A phenylalanine just after the first residue of the chain marked one side of the binding site on the target, a DUF2442 domain-containing protein from Eubacteriales. The binder was a 65-residue helical minibinder. All structures and effects described here were computed predictions, assessed at the interface rather than measured.

Target sequence: MFYKVKEVQPLPAYHLLIRFVTGEYKQYHVAPLFEKWDIFKTLSSVKGLFEQVKVDAGGYGISWNDDIDLSCNELWENGTPIEPATADDLRTMQAACEEYAQSETVNHNGIN

Starting binder: MTKKEIISFIYFLFKSTPFALPSVKKMLKKIVKENGLELEVSEEELDEIFDEMQEMGIDEYVKSQ

A model of the two together, with the target as the first chain:
């Protein structure tokens, strides 16, 4: 039996917040894969790619592009369970980080 | 490799690696080519197997075969 992915959200430092169709939340650290599988190193070398992650149709995996993906089984077996309240905190923190990064880009490219 | 053997190997790769079905398909094609294995299905039929697994569900597809 496979625990399908419902939602994925990128977090800082190559972590992912995963919500499974069963309602479970897990946090998954992708960076350890960089040393095991060269294809994952592209996530760290291509700016903005990590944040492009989406859930695959059917929920059997997540993908960053046509070449880089992770299975629902990997995320379930090797993710760290987290509580819904912690997941909400992580979403809030990620939203704040994205807003800060957007503000920093405008300031860098803008008049100020 | 018969169709049934191919399906069993896909299931093994999906369970034993971190990769989702798109990467498992690429990995399978590479393994087949590098080891000179002959598949008793066409490339088109192989693509259909992966599409059906993703659409129907992996366990459901395996049971239907």

That phenylalanine, target F2, met binder Y11, F14, K15, I58 and D59. The binder's P18–A20 loop lay against target W37, I39 and F40 and the strand carrying D69 and S71. Each trial was compared with the parent sequence, the best design up to that point.

## Trial 1

The predicted effect of T17->Y + Q54->W was strongly unfavorable for binding. Binder T17 had only grazed target S71, while Q54 had hydrogen-bonded to the backbone of target A57. The variant could not be placed reliably, so crowding by the new rings was only a possible explanation.

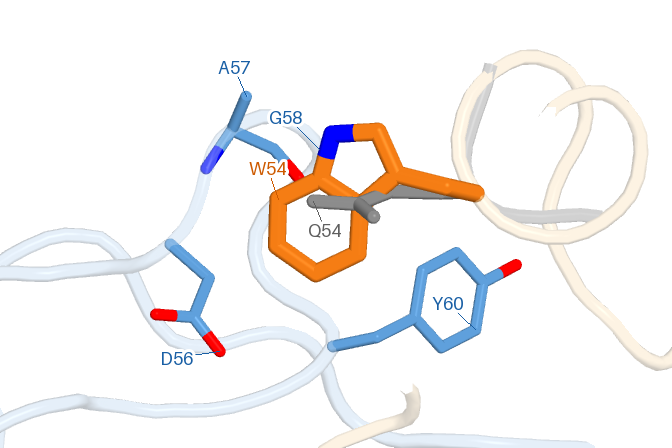
Q54->W laid onto the parent's pose near target D56, A57 and Y60, with the old side chain gray, the new one orange and target residues blue. In every panel, a dashed line is a polar contact in that particular model; some don't hold up in repeat predictions, and the text doesn't count them.

## Trial 2

With K15->F + P18->R + E60->Y, affinity was expected to fall sharply. Binder K15 had rested on target F2, and E60 had skimmed Y60. Binder P18 had fitted against target W37 and E74, sharing a backbone hydrogen bond with S71. No dependable pose emerged; because proline restricts the backbone, its loss may have loosened the loop.

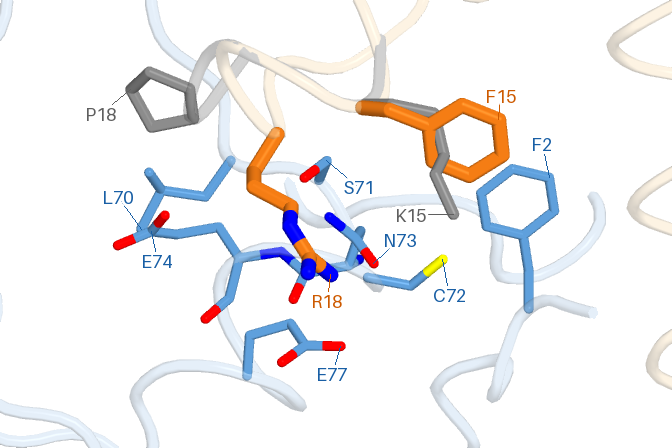
P18->R and K15->F overlaid on the parent's pose, with target F2, S71 and E74.

## Trial 3

Once it carried F19->Y + I58->S, the binder was predicted to bind far more loosely. Binder F19 had nestled among target W37, I39 and F40, and I58 against F2 and Y60. Both changes brought hydroxyls to hydrophobic contacts, a plausible cost, although the variant's placement was uncertain.

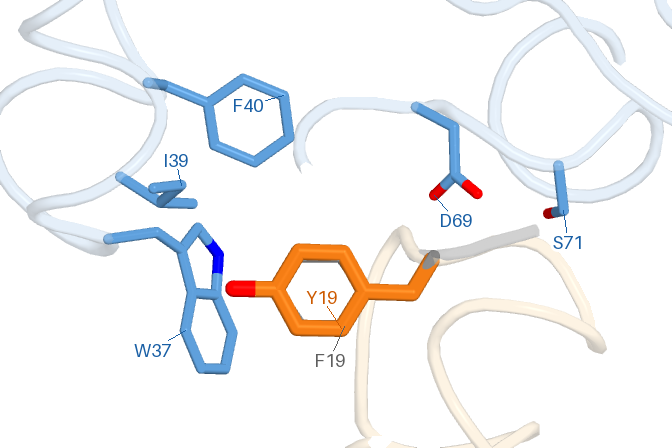
F19->Y beside target W37, I39 and F40.

## Trial 4

Taken together, A20->L + Q54->E + G57->K appeared to disfavor modelled binding heavily. Binder A20 had sat against target D69 and bonded to it through the backbone, Q54 had bonded to target A57, and G57 had brushed Y60. Leucine may have crowded the strand, but there was no trustworthy structure to check.

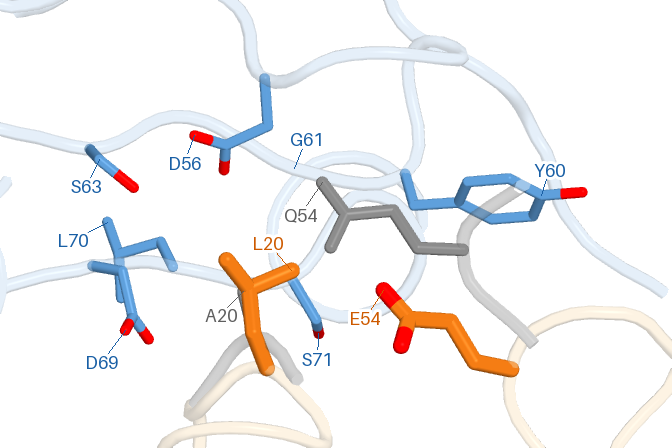
A20->L and Q54->E with target D56, Y60, D69 and S71.

## Trial 5

F14->Y + E52->N + I58->L was favorable for predicted binding, and all three changes entered the parent sequence. Binder F14 had touched target F2, Y60, S71 and C72, whereas Y14 lay on S71 and N73, polar neighbors that may have suited its hydroxyl. Binder L58 kept target F2 but gave up the contacts with Y60, and position 52 made no lasting contact before or after.

Elsewhere, binder P18, A20 and Q54 gained packing on target L70, S71 and Y60, respectively. Binder Y11 and K15 left F2, and S23 lost its backbone bond to target D69. The benefit may have come from this broader resettling, and no single change could be credited.

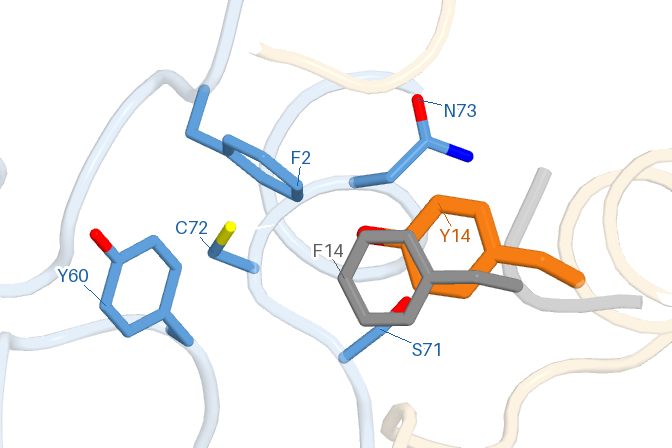
F14->Y among target F2, Y60, S71, C72 and N73.

## Trial 6

For F19->H + Q54->R, the direction of predicted binding was steeply downward. Binder F19 had occupied the target's W37, I39 and F40 patch, while Q54 had leaned on target Y60 and formed a backbone hydrogen bond with it. A more polar ring and a new charge may have suited those surfaces poorly, but the new contacts were unresolved.

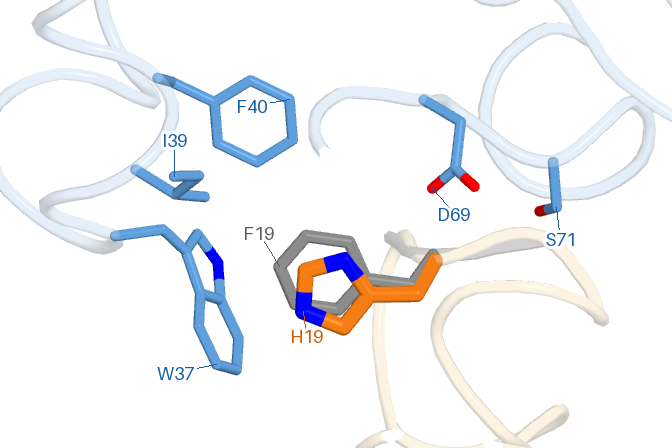
F19->H near target W37, I39 and F40.

## Trial 7

The computed effect of F50->V + K63->A was favorable for binding, and both changes were carried forward. Neither binder position touched the target steadily, with either the old side chain or the smaller new one. The contacts did not explain the gain.

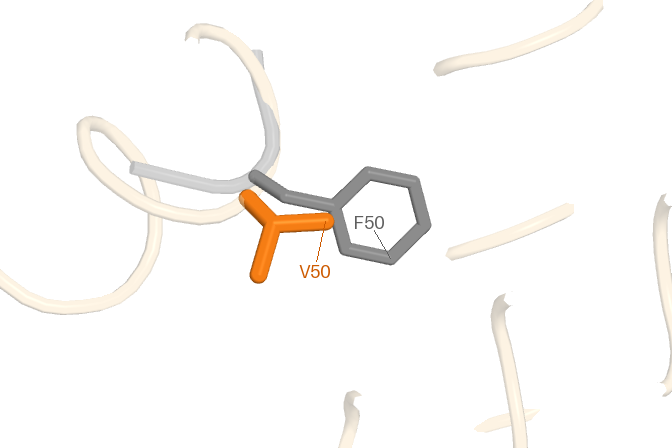
F50->V, with no target residue close enough to be drawn.

## Trial 8

With F19->L + S23->W, affinity was expected to drop greatly. The changes removed the binder ring that met target W37, I39 and F40, along with the small serine that hydrogen-bonded to target D69. Tryptophan could hardly have copied serine's geometry, though no reliable complex showed what it did instead.

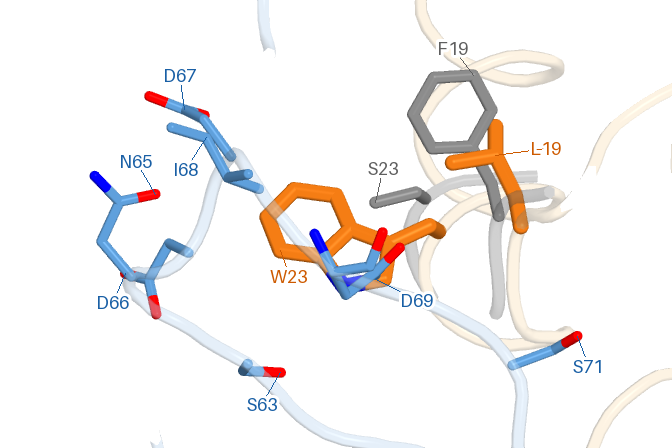
F19->L and S23->W laid onto the parent's pose, with target D66, D67, D69 and S71.

## Trial 9

Given F19->W + M53->F + Q54->E, the binder was predicted to hold the target more loosely. Binder W19 kept target W37 and F40 but traded I39 for D69. Binder F53 only skimmed target F2, as methionine had, and E54 preserved the contacts with Y60. Binder A20 lost its packing on target D69, and K26 its salt bridge with D67. The larger ring may have nudged the loop, or the added negative charge may have suited this acidic site poorly.

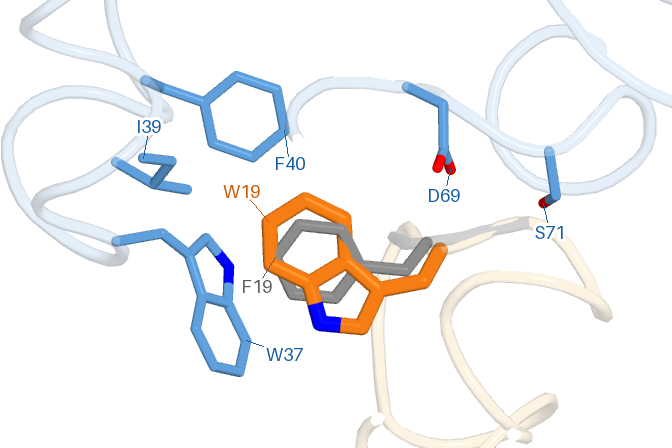
F19->W with target W37, I39, F40 and D69.

## Trial 10

As a set, F19->V + P22->K + Q54->L appeared to favor computed binding, and the variant became the parent sequence. Where binder P22 had scarcely reached target D69, K22 formed salt bridges with D56 and D69 and a hydrogen bond to S63. Binder L54 retained the packing and backbone bond with target Y60 and added packing on F2.

Binder V19, however, made only glancing contacts in place of phenylalanine's packing. Binder Y14 also lost packing on target N73, A20 lost packing on D69, and K26 lost its bridge to D67. A positive charge between two carboxylates and a leucine against two rings probably outweighed these losses, although none of the changes was tested alone.

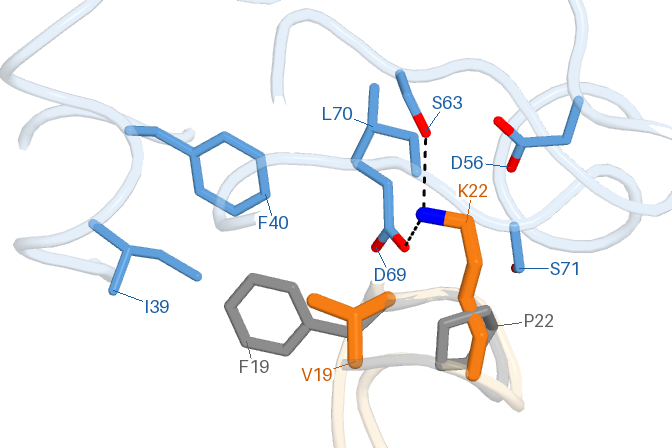
F19->V and P22->K with target I39, F40, D56, S63 and D69.

## Trial 11

S23->N + L58->M was highly unfavorable for predicted binding. Binder S23 had hydrogen-bonded to target D69, and L58 had rested against F2. Both changes kept the general chemistry while altering length and shape, which suggested a close fit at one or both positions. The variant's pose was too uncertain to say which.

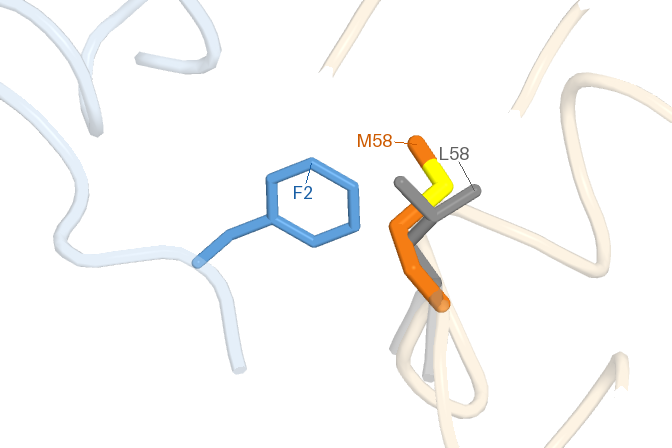
L58->M overlaid on the parent's pose beside target F2.

## Trial 12

For Y14->N + L54->I + E60->D, predicted binding moved far downward. Binder Y14 had covered target F2 and S71, L54 had spanned F2 and Y60, and E60 had just brushed M1. No credible pose was found. Losing the ring at 14 and moving the branch point at 54 may have disrupted the packing around target F2.

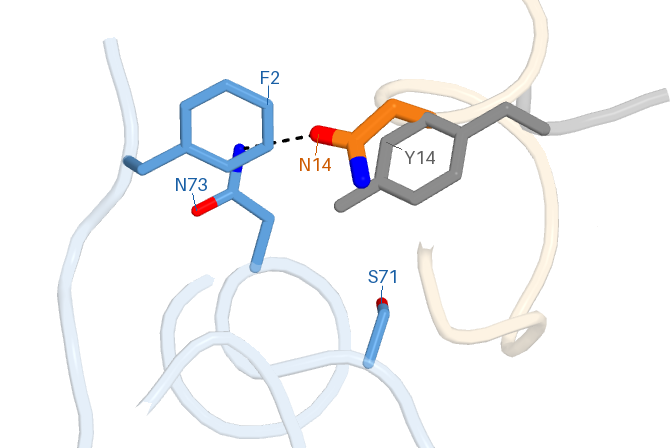
Y14->N near target F2, S71 and N73.

## Trial 13

The modelled effect of P18->Y + V19->R + E60->V was very unfavorable for binding. Binder P18 had been tucked against target W37, F40, L70 and E74, whereas V19 and E60 had made only faint contacts. Two bulky residues may have overfilled the space around the loop, though their positions could not be established.

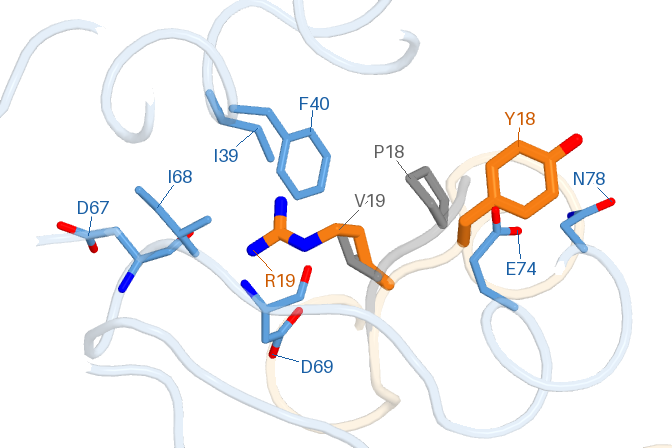
P18->Y and V19->R laid onto the parent's pose, with target I39, F40, D69 and E74.

## Trial 14

With T17->D + P18->M + E60->S, affinity was expected to decrease steeply. Binder T17 had lain against target W37, next to the well-packed P18, while E60 had hardly reached target M1. The variant had no convincing placement. A charge beside the target's tryptophan or a flexible replacement for proline could each have been responsible.

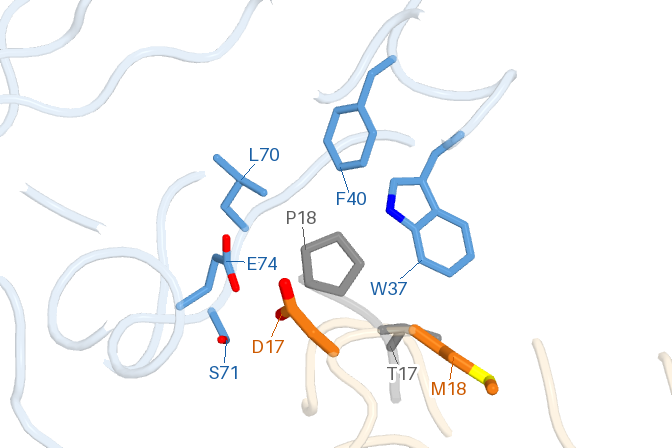
P18->M and T17->D overlaid on the parent's pose, with target W37, F40, L70 and E74.

## Trial 15

Bearing K26->L + L54->K + L58->V, the binder was predicted to bind more weakly. Binder L26 lacked the amine for lysine's hydrogen bond to the backbone of target D66. Binder K54 held on to target Y60 but lost F2, while V58 still reached F2. Binder Y14 also came away from target F2 and S71, so thinner packing and the missing bond were both plausible causes.

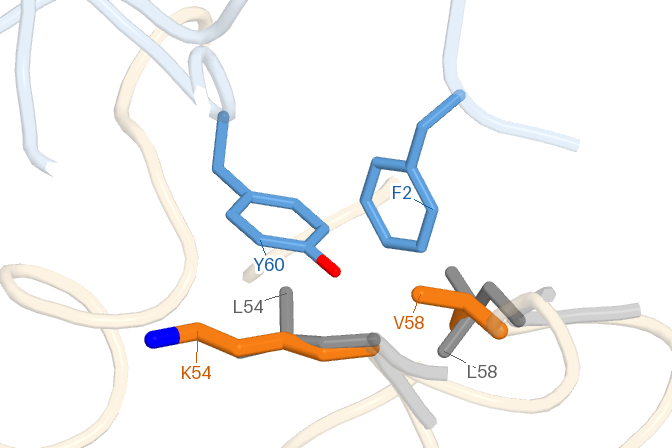
L54->K and L58->V beside target F2 and Y60.

## Trial 16

As a pair, A20->G + L54->F appeared to disfavor predicted binding strongly. Binder G20 kept the backbone bond to target D69 but had no methyl group to rest on S71. Binder F54 met target A57 instead of F2 and Y60.

Binder P18 lost target F40 and L70, and binder L21 lost F2. Binder Y11 and K15 returned to F2 and Y14 bonded to the backbone of target Y60, but these gains did not compensate. A looser loop, an oversized ring or both may have shifted the binder.

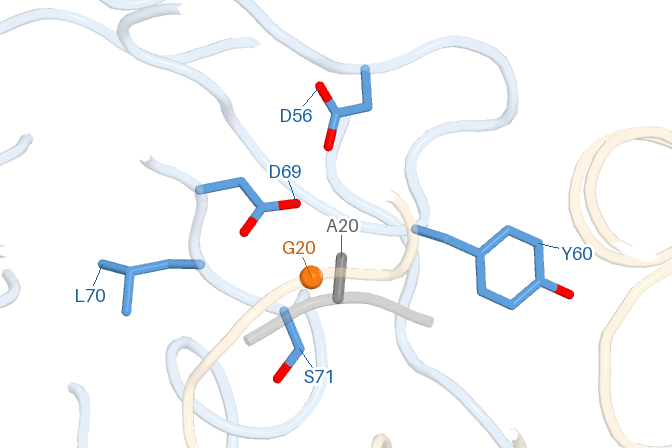
A20->G with target D69, L70 and S71.

## What the predictions favored

The best design came from trial 10, and its predicted binding was far better than that of the starting binder. It carried F14->Y + F19->V + P22->K + F50->V + E52->N + Q54->L + I58->L + K63->A.

Final binder: MTKKEIISFIYFLYKSTPVALKSVKKMLKKIVKENGLELEVSEEELDEIVDNMLEMGLDEYVASQ

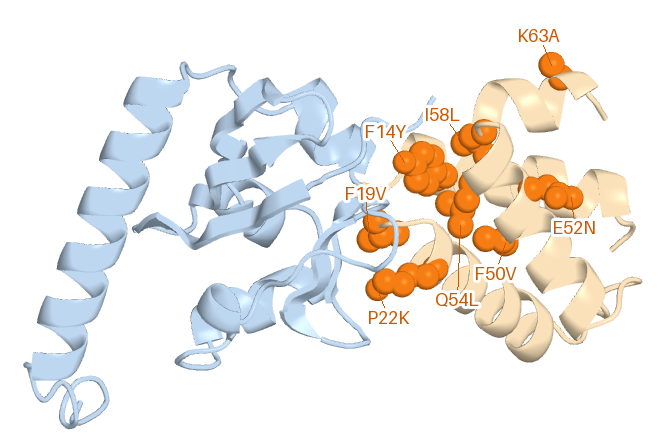
The whole final complex, with the target pale blue, the binder pale orange and side chains that differ from the start as orange spheres.

Because changes always came in groups, the preferences at single positions remained inferences. The predictions favored hydrophobic cover for target F2 from binder Y14, L21, L54 and L58, with an aromatic ring at 14 and leucines at 54 and 58, the former also engaging target Y60. They favored a compact binder loop, with T17 on target W37, P18 against W37, F40 and L70, and backbone bonds from P18 and A20 to target S71 and D69. The target's acidic region was best matched by binder K22 bridging D56 and D69, a small S23 bonding to D69, and K26 reaching the backbone of D66.

Binder position 19 did not need a ring, at least alongside K22 and L54. The changes to avoid, judging by the variants predicted to bind worse, were replacing binder P18, putting leucine or glycine at 20, enlarging S23, removing the amine at 26, and exchanging the leucines at 54 and 58 for charged, bulkier or differently shaped side chains.